A phenylalanine flanked by leucines and charged side chains marks a helical surface of the Spo0E like sporulation regulatory protein, the target of this antibody Fv. All structures are modelled, so every effect on binding is a prediction rather than a measurement.

Target sequence, possibly one domain of the protein: MYYNFTSNIMGKGSFSIEMEMGQLHNKIEHKKKELMQLVARHGLGHNKVLLFSRDLDILINKFMNIKDKVYK

Starting Fv: VH: QVQLVQSGAEVKKPGASVKVSCKVSGYTNNFYTTHWVRQAPGKGLEWMGGFYVESGITIYAQKFQGRVTMTEDTSTDTAYMELSSLRSEDTAVYYCATNDDWGIHFNWLDPWGQGTLVTVSS VL: QSVVTQPPSVSAAPGQKVTISCSGSSSNIGRNDVSWYQQLPGTAPKLLIYDNNKRPSGIPDRFSGSKSGTSATLGITGLQTGDEADYYCGTDDDDLVPLVFGGGTKLTVL

Predicted complex (target, then binder):
């Protein structure tokens, strides 16, 4: 399945649920890599790492909620 | 191309509140951060706070904690900054700005809105 | 007073080179990337340099940035009268706020 970023993700219009899941998945995977870089730079307990982790957790929860709608 | 268009100038009395809006157009998703920066007449730039639009995670500069509220209406792509208990030293141009980087947060700001002059006069 | 400092003013003649410094500490510039902004009179700031030394599209290569230790430098070559503006550095501070600006430098082109 080929995915891209468009104006329709996360409530900016209509998109297939499959495309929304793919776009969010790609963002989550990118942010996981960025988090590893932040941990290497600052250490696990640093406020920036905690903030970035909180942001990432919210995106993961949104992905799981969408996935639950698709597979019940 | 991304554009930020802000609400018009405001004149307020001490003790009042002001709410400045910033219409964000041109992003294809909510994976960006919105920031507010002010500049008193003849002075430098001062970061007030910002937030991740998709997640709603918000950070305020300690100086403004308790007086500032930053929100976004994602249905209209409009960011809001509300500053309460205004004082004469809050007279400034208030800018919104965004960052679309997926990397380390708040690295830089591009683009910027045109600015909103808020005058607090006694 | 910002925890990140800049000279209040610099000047040079058209065609010459100028540098603008941005001095901080290990908690900001020493461990975090630096950005630079140009503010022409009566306008909003515009991003000139991000990630220490990268230029956004549309910024000519006579603008350059560098970082060493806890200091950063904006270089402007081939000065033009249209470069007369205020210039700000910005960076993260690990202990204070995620974005702090230098105090600004007024460039006068003589």

Numbering is sequential along each chain. Binder residues carry VH or VL, and all others are the target's. The baseline is the best design so far.

Problem. The starting Fv has no reliable pose, so VL Arg31 in CDR-L1 has no known contacts. Does glutamate in its place strengthen or weaken the predicted complex?

Solution. It strengthens the predicted complex and is kept. VL Glu31 forms a salt bridge with Arg41, which the original arginine may have repelled.

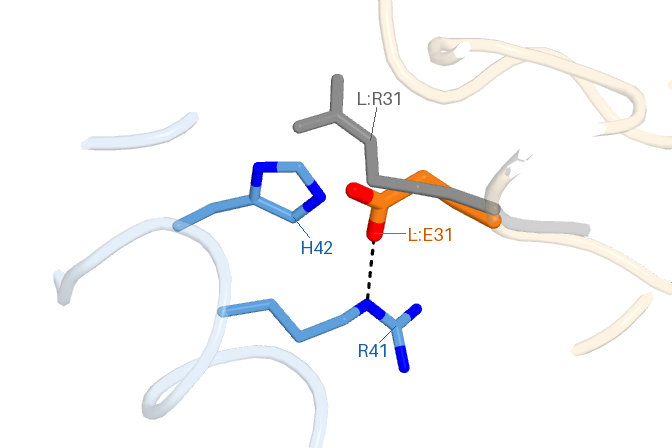
Glutamate in place of VL Arg31 near Arg41 and His42, with old side chains gray, new ones orange and target residues blue. Only one of the repeated predictions is pictured each time, with dashes for its possible hydrogen bonds; the text goes by what most predictions agree on, which may be fewer bonds.

Problem. Evaluate proline in place of VH Ile104, a CDR-H3 residue that touches Glu34, Leu38 and Phe52 and hydrogen-bonds to Glu34 through its backbone.

Solution. It probably underperforms the baseline, and the pose becomes uncertain. Proline lacks a backbone NH and restricts the loop, which may matter in this setting.

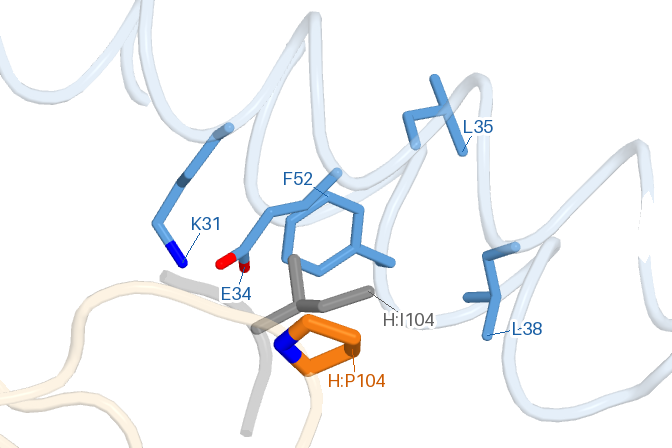
Proline in place of VH Ile104 near Glu34, Leu38 and Phe52.

Problem. VH Ser55 in CDR-H2 hydrogen-bonds to Asp55 and touches Ile58, while the VH Gly103 backbone bonds to Lys31. True or false: asparagine and serine in their respective places weaken predicted binding.

Solution. True, predicted binding is much weaker, with no dependable pose. Either larger residue could crowd a close approach.

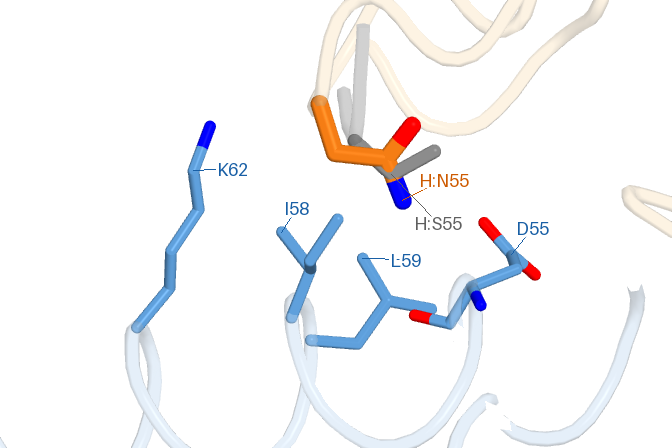
Asparagine in place of VH Ser55, overlaid near Asp55 and Ile58.

Problem. A mutant has tyrosine in place of VH Thr33, proline in place of VH Ile104, glycine in place of VL Asp33 and alanine in place of VL Pro98. Only the isoleucine has steady contacts, with Glu34, Leu38 and Phe52. Does this tend to improve or spoil predicted binding?

Solution. It improves predicted binding, and all four edits are kept. In a shifted pose, VH Tyr33 hydrogen-bonds to Lys31 and VH Asp101 pairs with Lys27. The other edited residues make no steady contact. No edit can be credited alone, but proline's effect seems to depend on context.

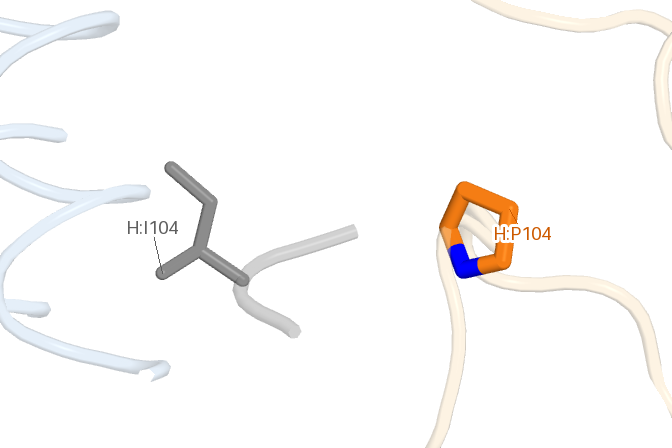
Proline in place of VH Ile104, with no target residue near enough to draw.

Problem. VH Phe31 in CDR-H1 touches Gln23, Leu24 and Lys27, VH Ile57 touches Arg54, Asp55 and Ile58, VH Ile59 touches Leu51, and VL Asn32 grazes Arg41 and Lys48. Do tyrosine, valine, phenylalanine and tryptophan in their respective places strengthen or weaken the modelled complex?

Solution. They greatly weaken the modelled complex, leaving no reliable pose. Reshaping several nonpolar contacts at once may disrupt the fit.

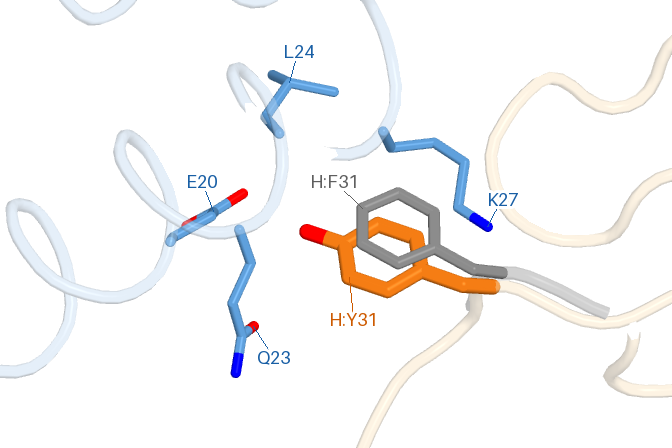
Tyrosine in place of VH Phe31, overlaid near Gln23, Leu24 and Lys27.

Problem. Evaluate arginine in place of VH Ser55, which contacts Asp55 and Ile58, with glutamine in place of VL Glu31, the partner of Arg41.

Solution. The mutant is predicted to fall far below the baseline, without a settled pose. Glutamine cannot form the salt bridge, and arginine may be too bulky; either could be responsible.

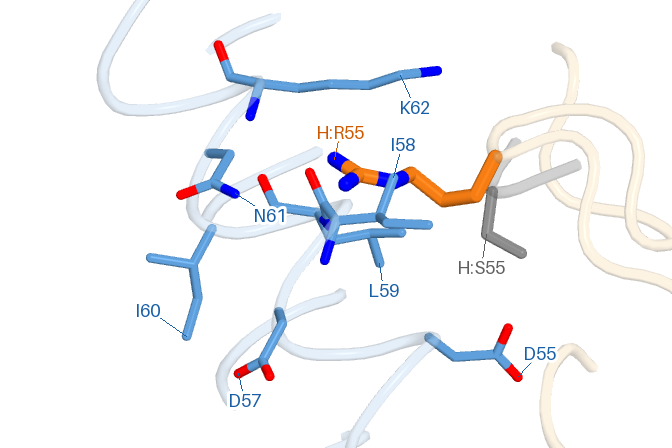
Arginine in place of VH Ser55, overlaid near Asp55, Ile58 and Lys62.

Problem. VH Asp101 in CDR-H3 forms salt bridges with Lys27 and Lys31 but lies near the like-charged Glu34. True or false: tryptophan in its place weakens predicted binding.

Solution. True, predicted binding drops sharply and no convincing pose remains. A small acid likely suits these lysines far better than a large neutral ring.

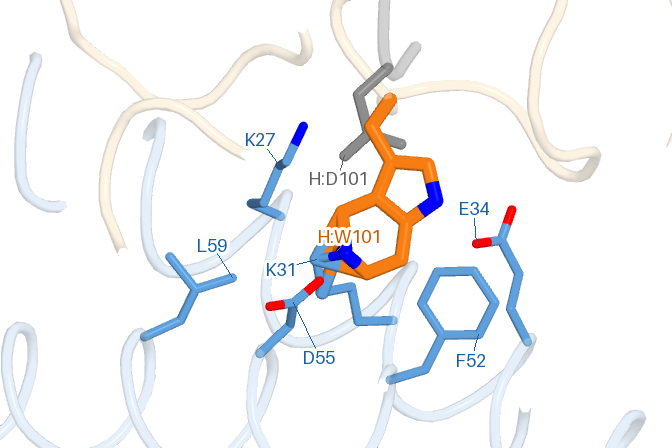
Tryptophan in place of VH Asp101 near Lys27, Lys31 and Glu34.

Problem. Would glutamine in place of VH Tyr52, a CDR-H2 residue resting on Lys31, Asp55 and Leu59, improve or spoil predicted binding?

Solution. It greatly improves predicted binding and is kept. VH Gln52 touches only Leu59, but the pose shifts: VH Asn29 reaches Leu24, and VH Phe31 gains Ile28 and a backbone bond to Lys27, although VH Tyr33 loses its bond to Lys31. Removing the ring may let CDR-H1 settle better.

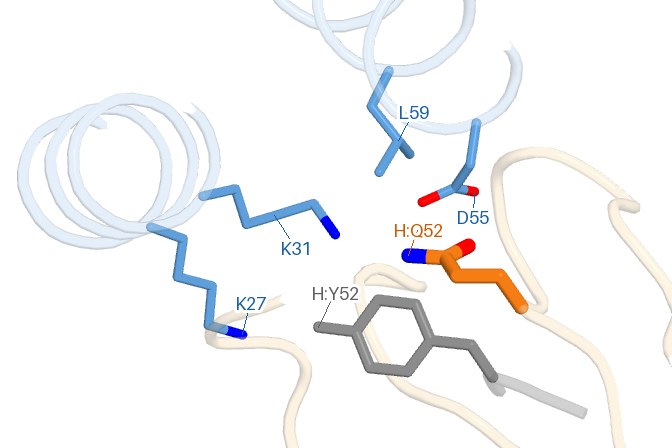
Glutamine in place of VH Tyr52 near Lys31, Asp55 and Leu59.

Problem. VH Trp102 in CDR-H3 lies against Asn26, Lys27 and His30, with a backbone bond to His30. Does asparagine in its place strengthen or weaken the predicted complex?

Solution. It weakens the predicted complex. Asparagine only brushes Lys27 and Glu34, and CDR-H1 loses contacts with Leu24 and Ile28. The broad indole ring probably steadies neighboring loops too.

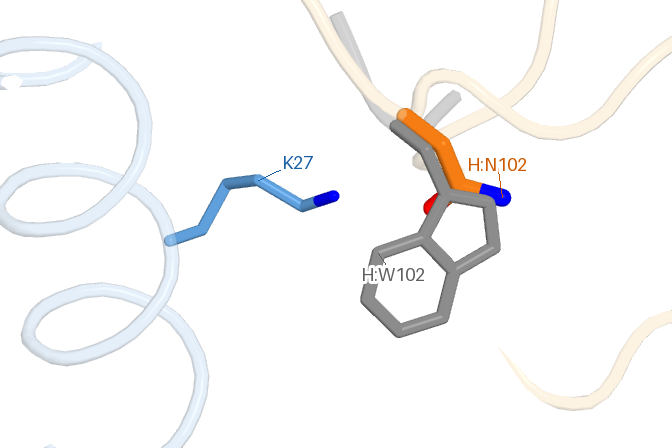
Asparagine in place of VH Trp102 near Lys27.

Problem. Evaluate methionine in place of VH Thr28, which touches Phe15 and hydrogen-bonds to Glu20, with isoleucine in place of VH Leu109, which has no lasting contact.

Solution. The mutant probably outperforms the baseline, and both edits are kept. VH Met28 spreads across Phe15, Met19, Glu20 and Gln23, while VH His105 gains a bond to Glu34. VH Ile109 makes no steady contact, so methionine's nonpolar reach is the likelier cause, though it is not tested alone.

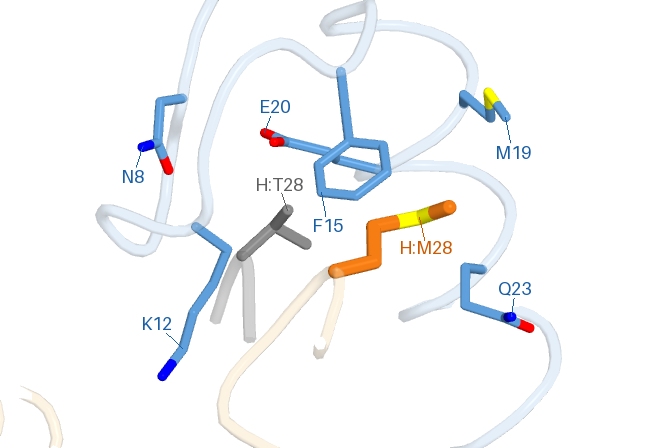
Methionine in place of VH Thr28 near Phe15, Met19, Glu20 and Gln23.

Problem. VH Tyr27 skims Lys12 and Phe15, and VH Trp102 covers Gln23, Asn26, Lys27 and His30. True or false: tryptophan and glutamate in their respective places weaken predicted binding.

Solution. True, predicted binding weakens. VH Trp27 finds no steady partner, and VH Glu102 keeps only the backbone bond to His30. Charge apparently cannot replace the ring's packing.

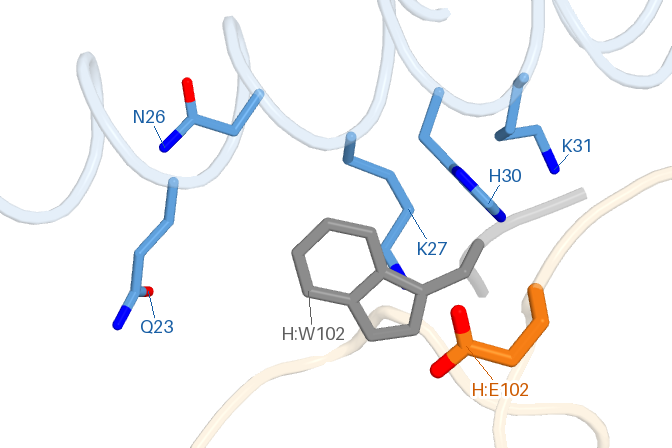
Glutamate in place of VH Trp102 near Lys27 and His30.

Problem. A mutant has threonine in place of VH Met28 (on Phe15 and Met19), glycine in place of VH Asn30 (bonded to Lys12), serine in place of VH Trp102 (along Gln23 to His30) and valine in place of VH Pro104 (now on Leu38 and Phe52). Does it improve or spoil predicted binding?

Solution. It spoils predicted binding. The pose shifts and valine adds Glu34 and Leu35, but threonine and glycine lose steady contact, and serine keeps only the His30 backbone bond. The losses seem to outweigh the gain.

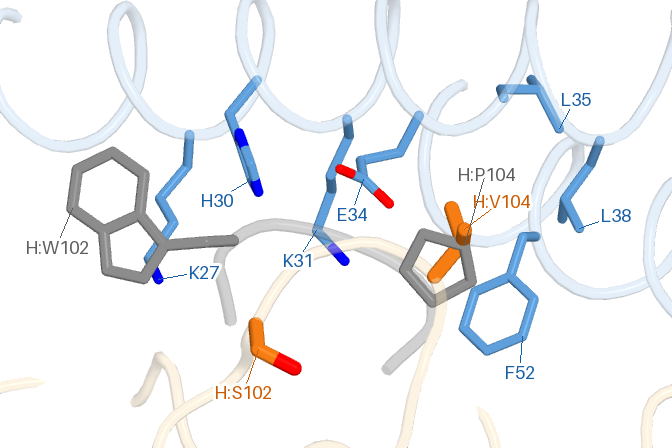
Valine in place of VH Pro104 and serine in place of VH Trp102 near His30, Leu38 and Phe52.

Problem. Does phenylalanine in place of VH Asn29, which touches Leu24 and hydrogen-bonds to Lys27, strengthen or weaken the modelled complex?

Solution. It weakens the modelled complex considerably. The ring meets Glu20 and Leu24 but cannot keep the hydrogen bond, and the shifted pose takes VH Phe31 off Ile28. A compact polar residue likely fits better.

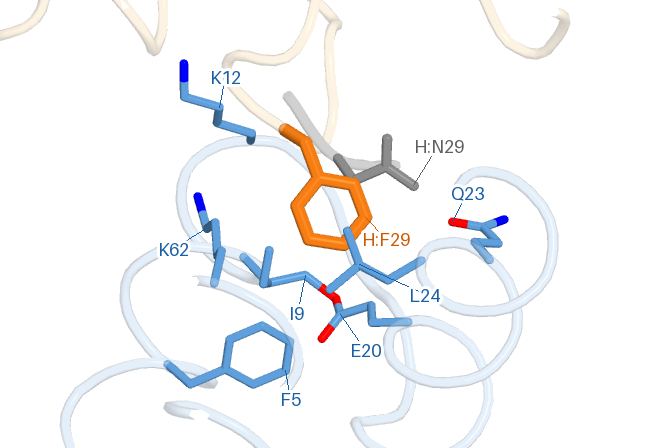
Phenylalanine in place of VH Asn29 near Glu20 and Leu24.

Problem. Evaluate glutamate in place of VH Asn30 (bonded to Lys12), glutamine in place of VH Tyr32 (grazing Lys12), and tyrosines in place of VH Asp101 (paired with Lys31) and VH Trp102 (along Gln23 to His30).

Solution. The mutant is predicted to trail the baseline badly, with no trustworthy pose. Losing the aspartate is a plausible cause, as before, but the edits cannot be separated.

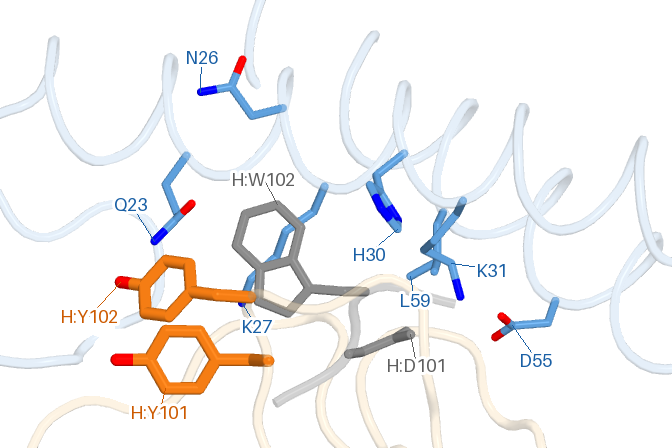
Tyrosines in place of VH Asp101 and VH Trp102, overlaid near Lys27, His30 and Lys31.

Problem. True or false: isoleucine in place of VL Asn32, a CDR-L1 residue in faint contact with Arg41 and Lys48, weakens predicted binding.

Solution. True, predicted binding is much weaker. Isoleucine makes no steady contact, and VH Asn29 and VH Phe31 lose interactions with Lys27. The faint local contacts do not explain so large an effect.

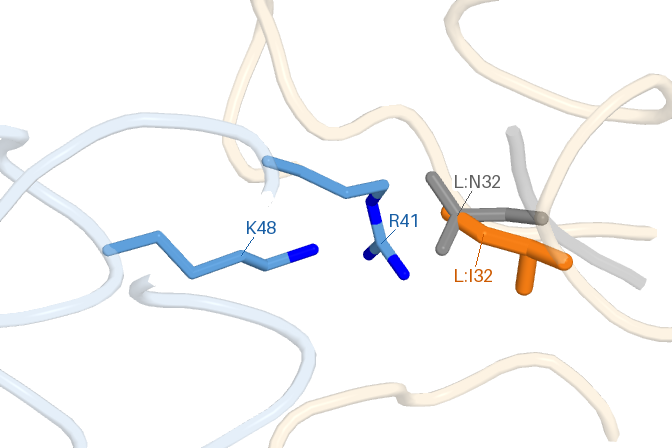
Isoleucine in place of VL Asn32 near Arg41 and Lys48.

Problem. VH Glu54 touches Leu59 and pairs with Lys62, while VH Ser55 bonds to Asp55 and touches Ile58 and Leu59. Would aspartate and threonine in their respective places improve or spoil predicted binding?

Solution. They spoil predicted binding severely. The salt bridge survives, but aspartate loses its packing, threonine loses the Asp55 bond, and the pose shifts. This loop seems sensitive to exact side-chain shape.

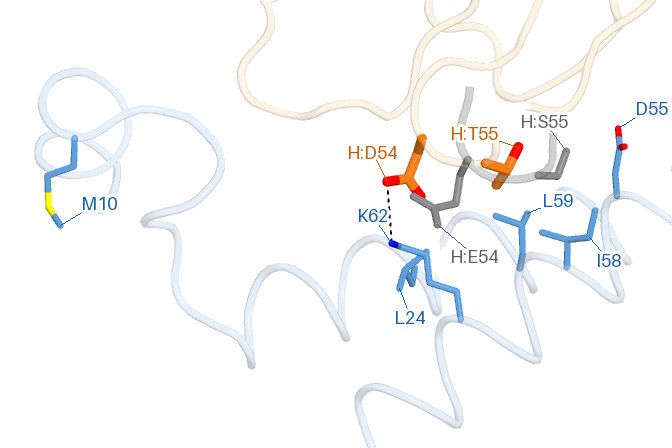
Aspartate in place of VH Glu54 and threonine in place of VH Ser55 near Asp55, Leu59 and Lys62.

Problem. A mutant has glycine in place of VH Phe31 (on Leu24, Lys27, Ile28 and Leu59), histidine in place of VH Ser55 (bonded to Asp55), asparagine in place of VH Asp101 (paired with Lys31) and lysine in place of VL Asp92 (grazing Lys48). Does it strengthen or weaken the predicted complex?

Solution. It greatly weakens the predicted complex, and the pose is unresolved. Lost packing, lost charge pairing and repulsion from Lys48 could all contribute.

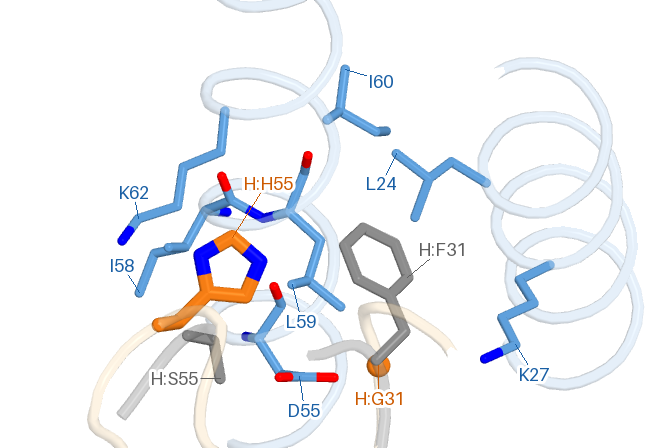
Histidine in place of VH Ser55 and glycine in place of VH Phe31, overlaid near Leu24, Asp55 and Leu59.

Problem. Evaluate serine alone in place of VH Trp102, which covers Gln23, Asn26, Lys27 and His30.

Solution. It probably underperforms the baseline by a wide margin. Serine merely brushes Lys27, and CDR-H1 loses contacts with Met19, Glu20 and Leu24, again suggesting that the indole anchors the region.

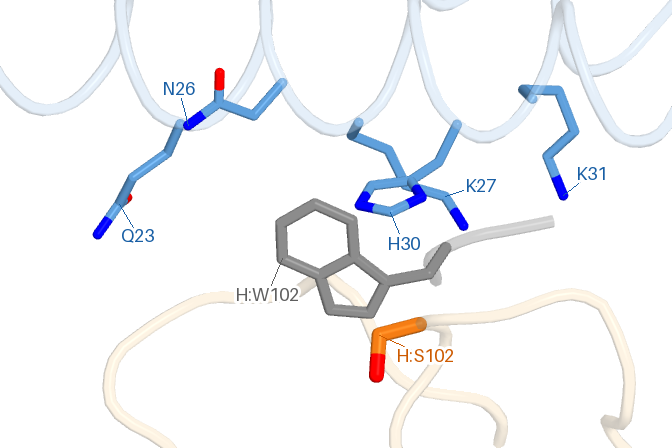
Serine in place of VH Trp102 near Gln23, Asn26, Lys27 and His30.

The best design carries VH Met28, Tyr33, Gln52, Pro104 and Ile109 with VL Glu31, Gly33 and Ala98. It has a confidently modelled interface and is predicted to bind far better than the start.

Final Fv: VH: QVQLVQSGAEVKKPGASVKVSCKVSGYMNNFYYTHWVRQAPGKGLEWMGGFQVESGITIYAQKFQGRVTMTEDTSTDTAYMELSSLRSEDTAVYYCATNDDWGPHFNWIDPWGQGTLVTVSS VL: QSVVTQPPSVSAAPGQKVTISCSGSSSNIGENGVSWYQQLPGTAPKLLIYDNNKRPSGIPDRFSGSKSGTSATLGITGLQTGDEADYYCGTDDDDLVALVFGGGTKLTVL

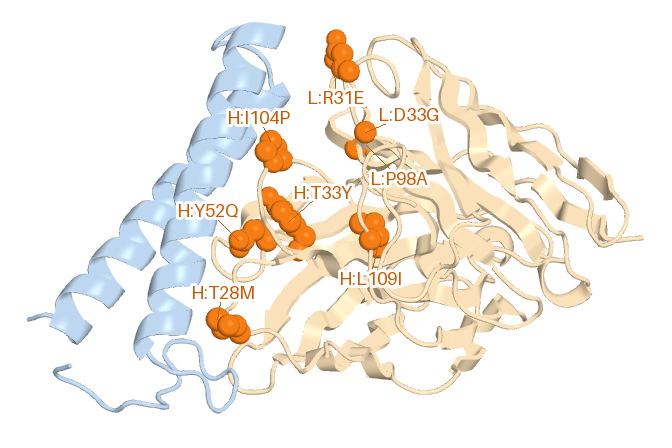
The final complex, with the target pale blue, the binder pale orange and changed side chains as orange spheres.

The predictions favor nonpolar packing along this target's helices, supported by acids facing its basic residues. The packing comes from VH Trp102 beside Lys27 and His30, VH Phe31 on Leu24 and Ile28, VH Met28 on Phe15 and Met19, and VH Ile57, VH Ile59 and VH Pro104 around Leu51 and Phe52. The acids include VH Asp100 at Lys27, VH Asp101 at Lys31, VH Glu54 at Lys62, and VL Glu31 and VL Asp94 at Arg41.

They also favor polar residues of modest size at VH Asn29, VH Gln52, VH Ser55 and VL Asn32, although the serine is only ever changed alongside other edits. They argue against shrinking VH Trp102, placing rings at VH positions 29, 52 or 101, making VL Asn32 nonpolar, and facing Arg41 with a positive charge.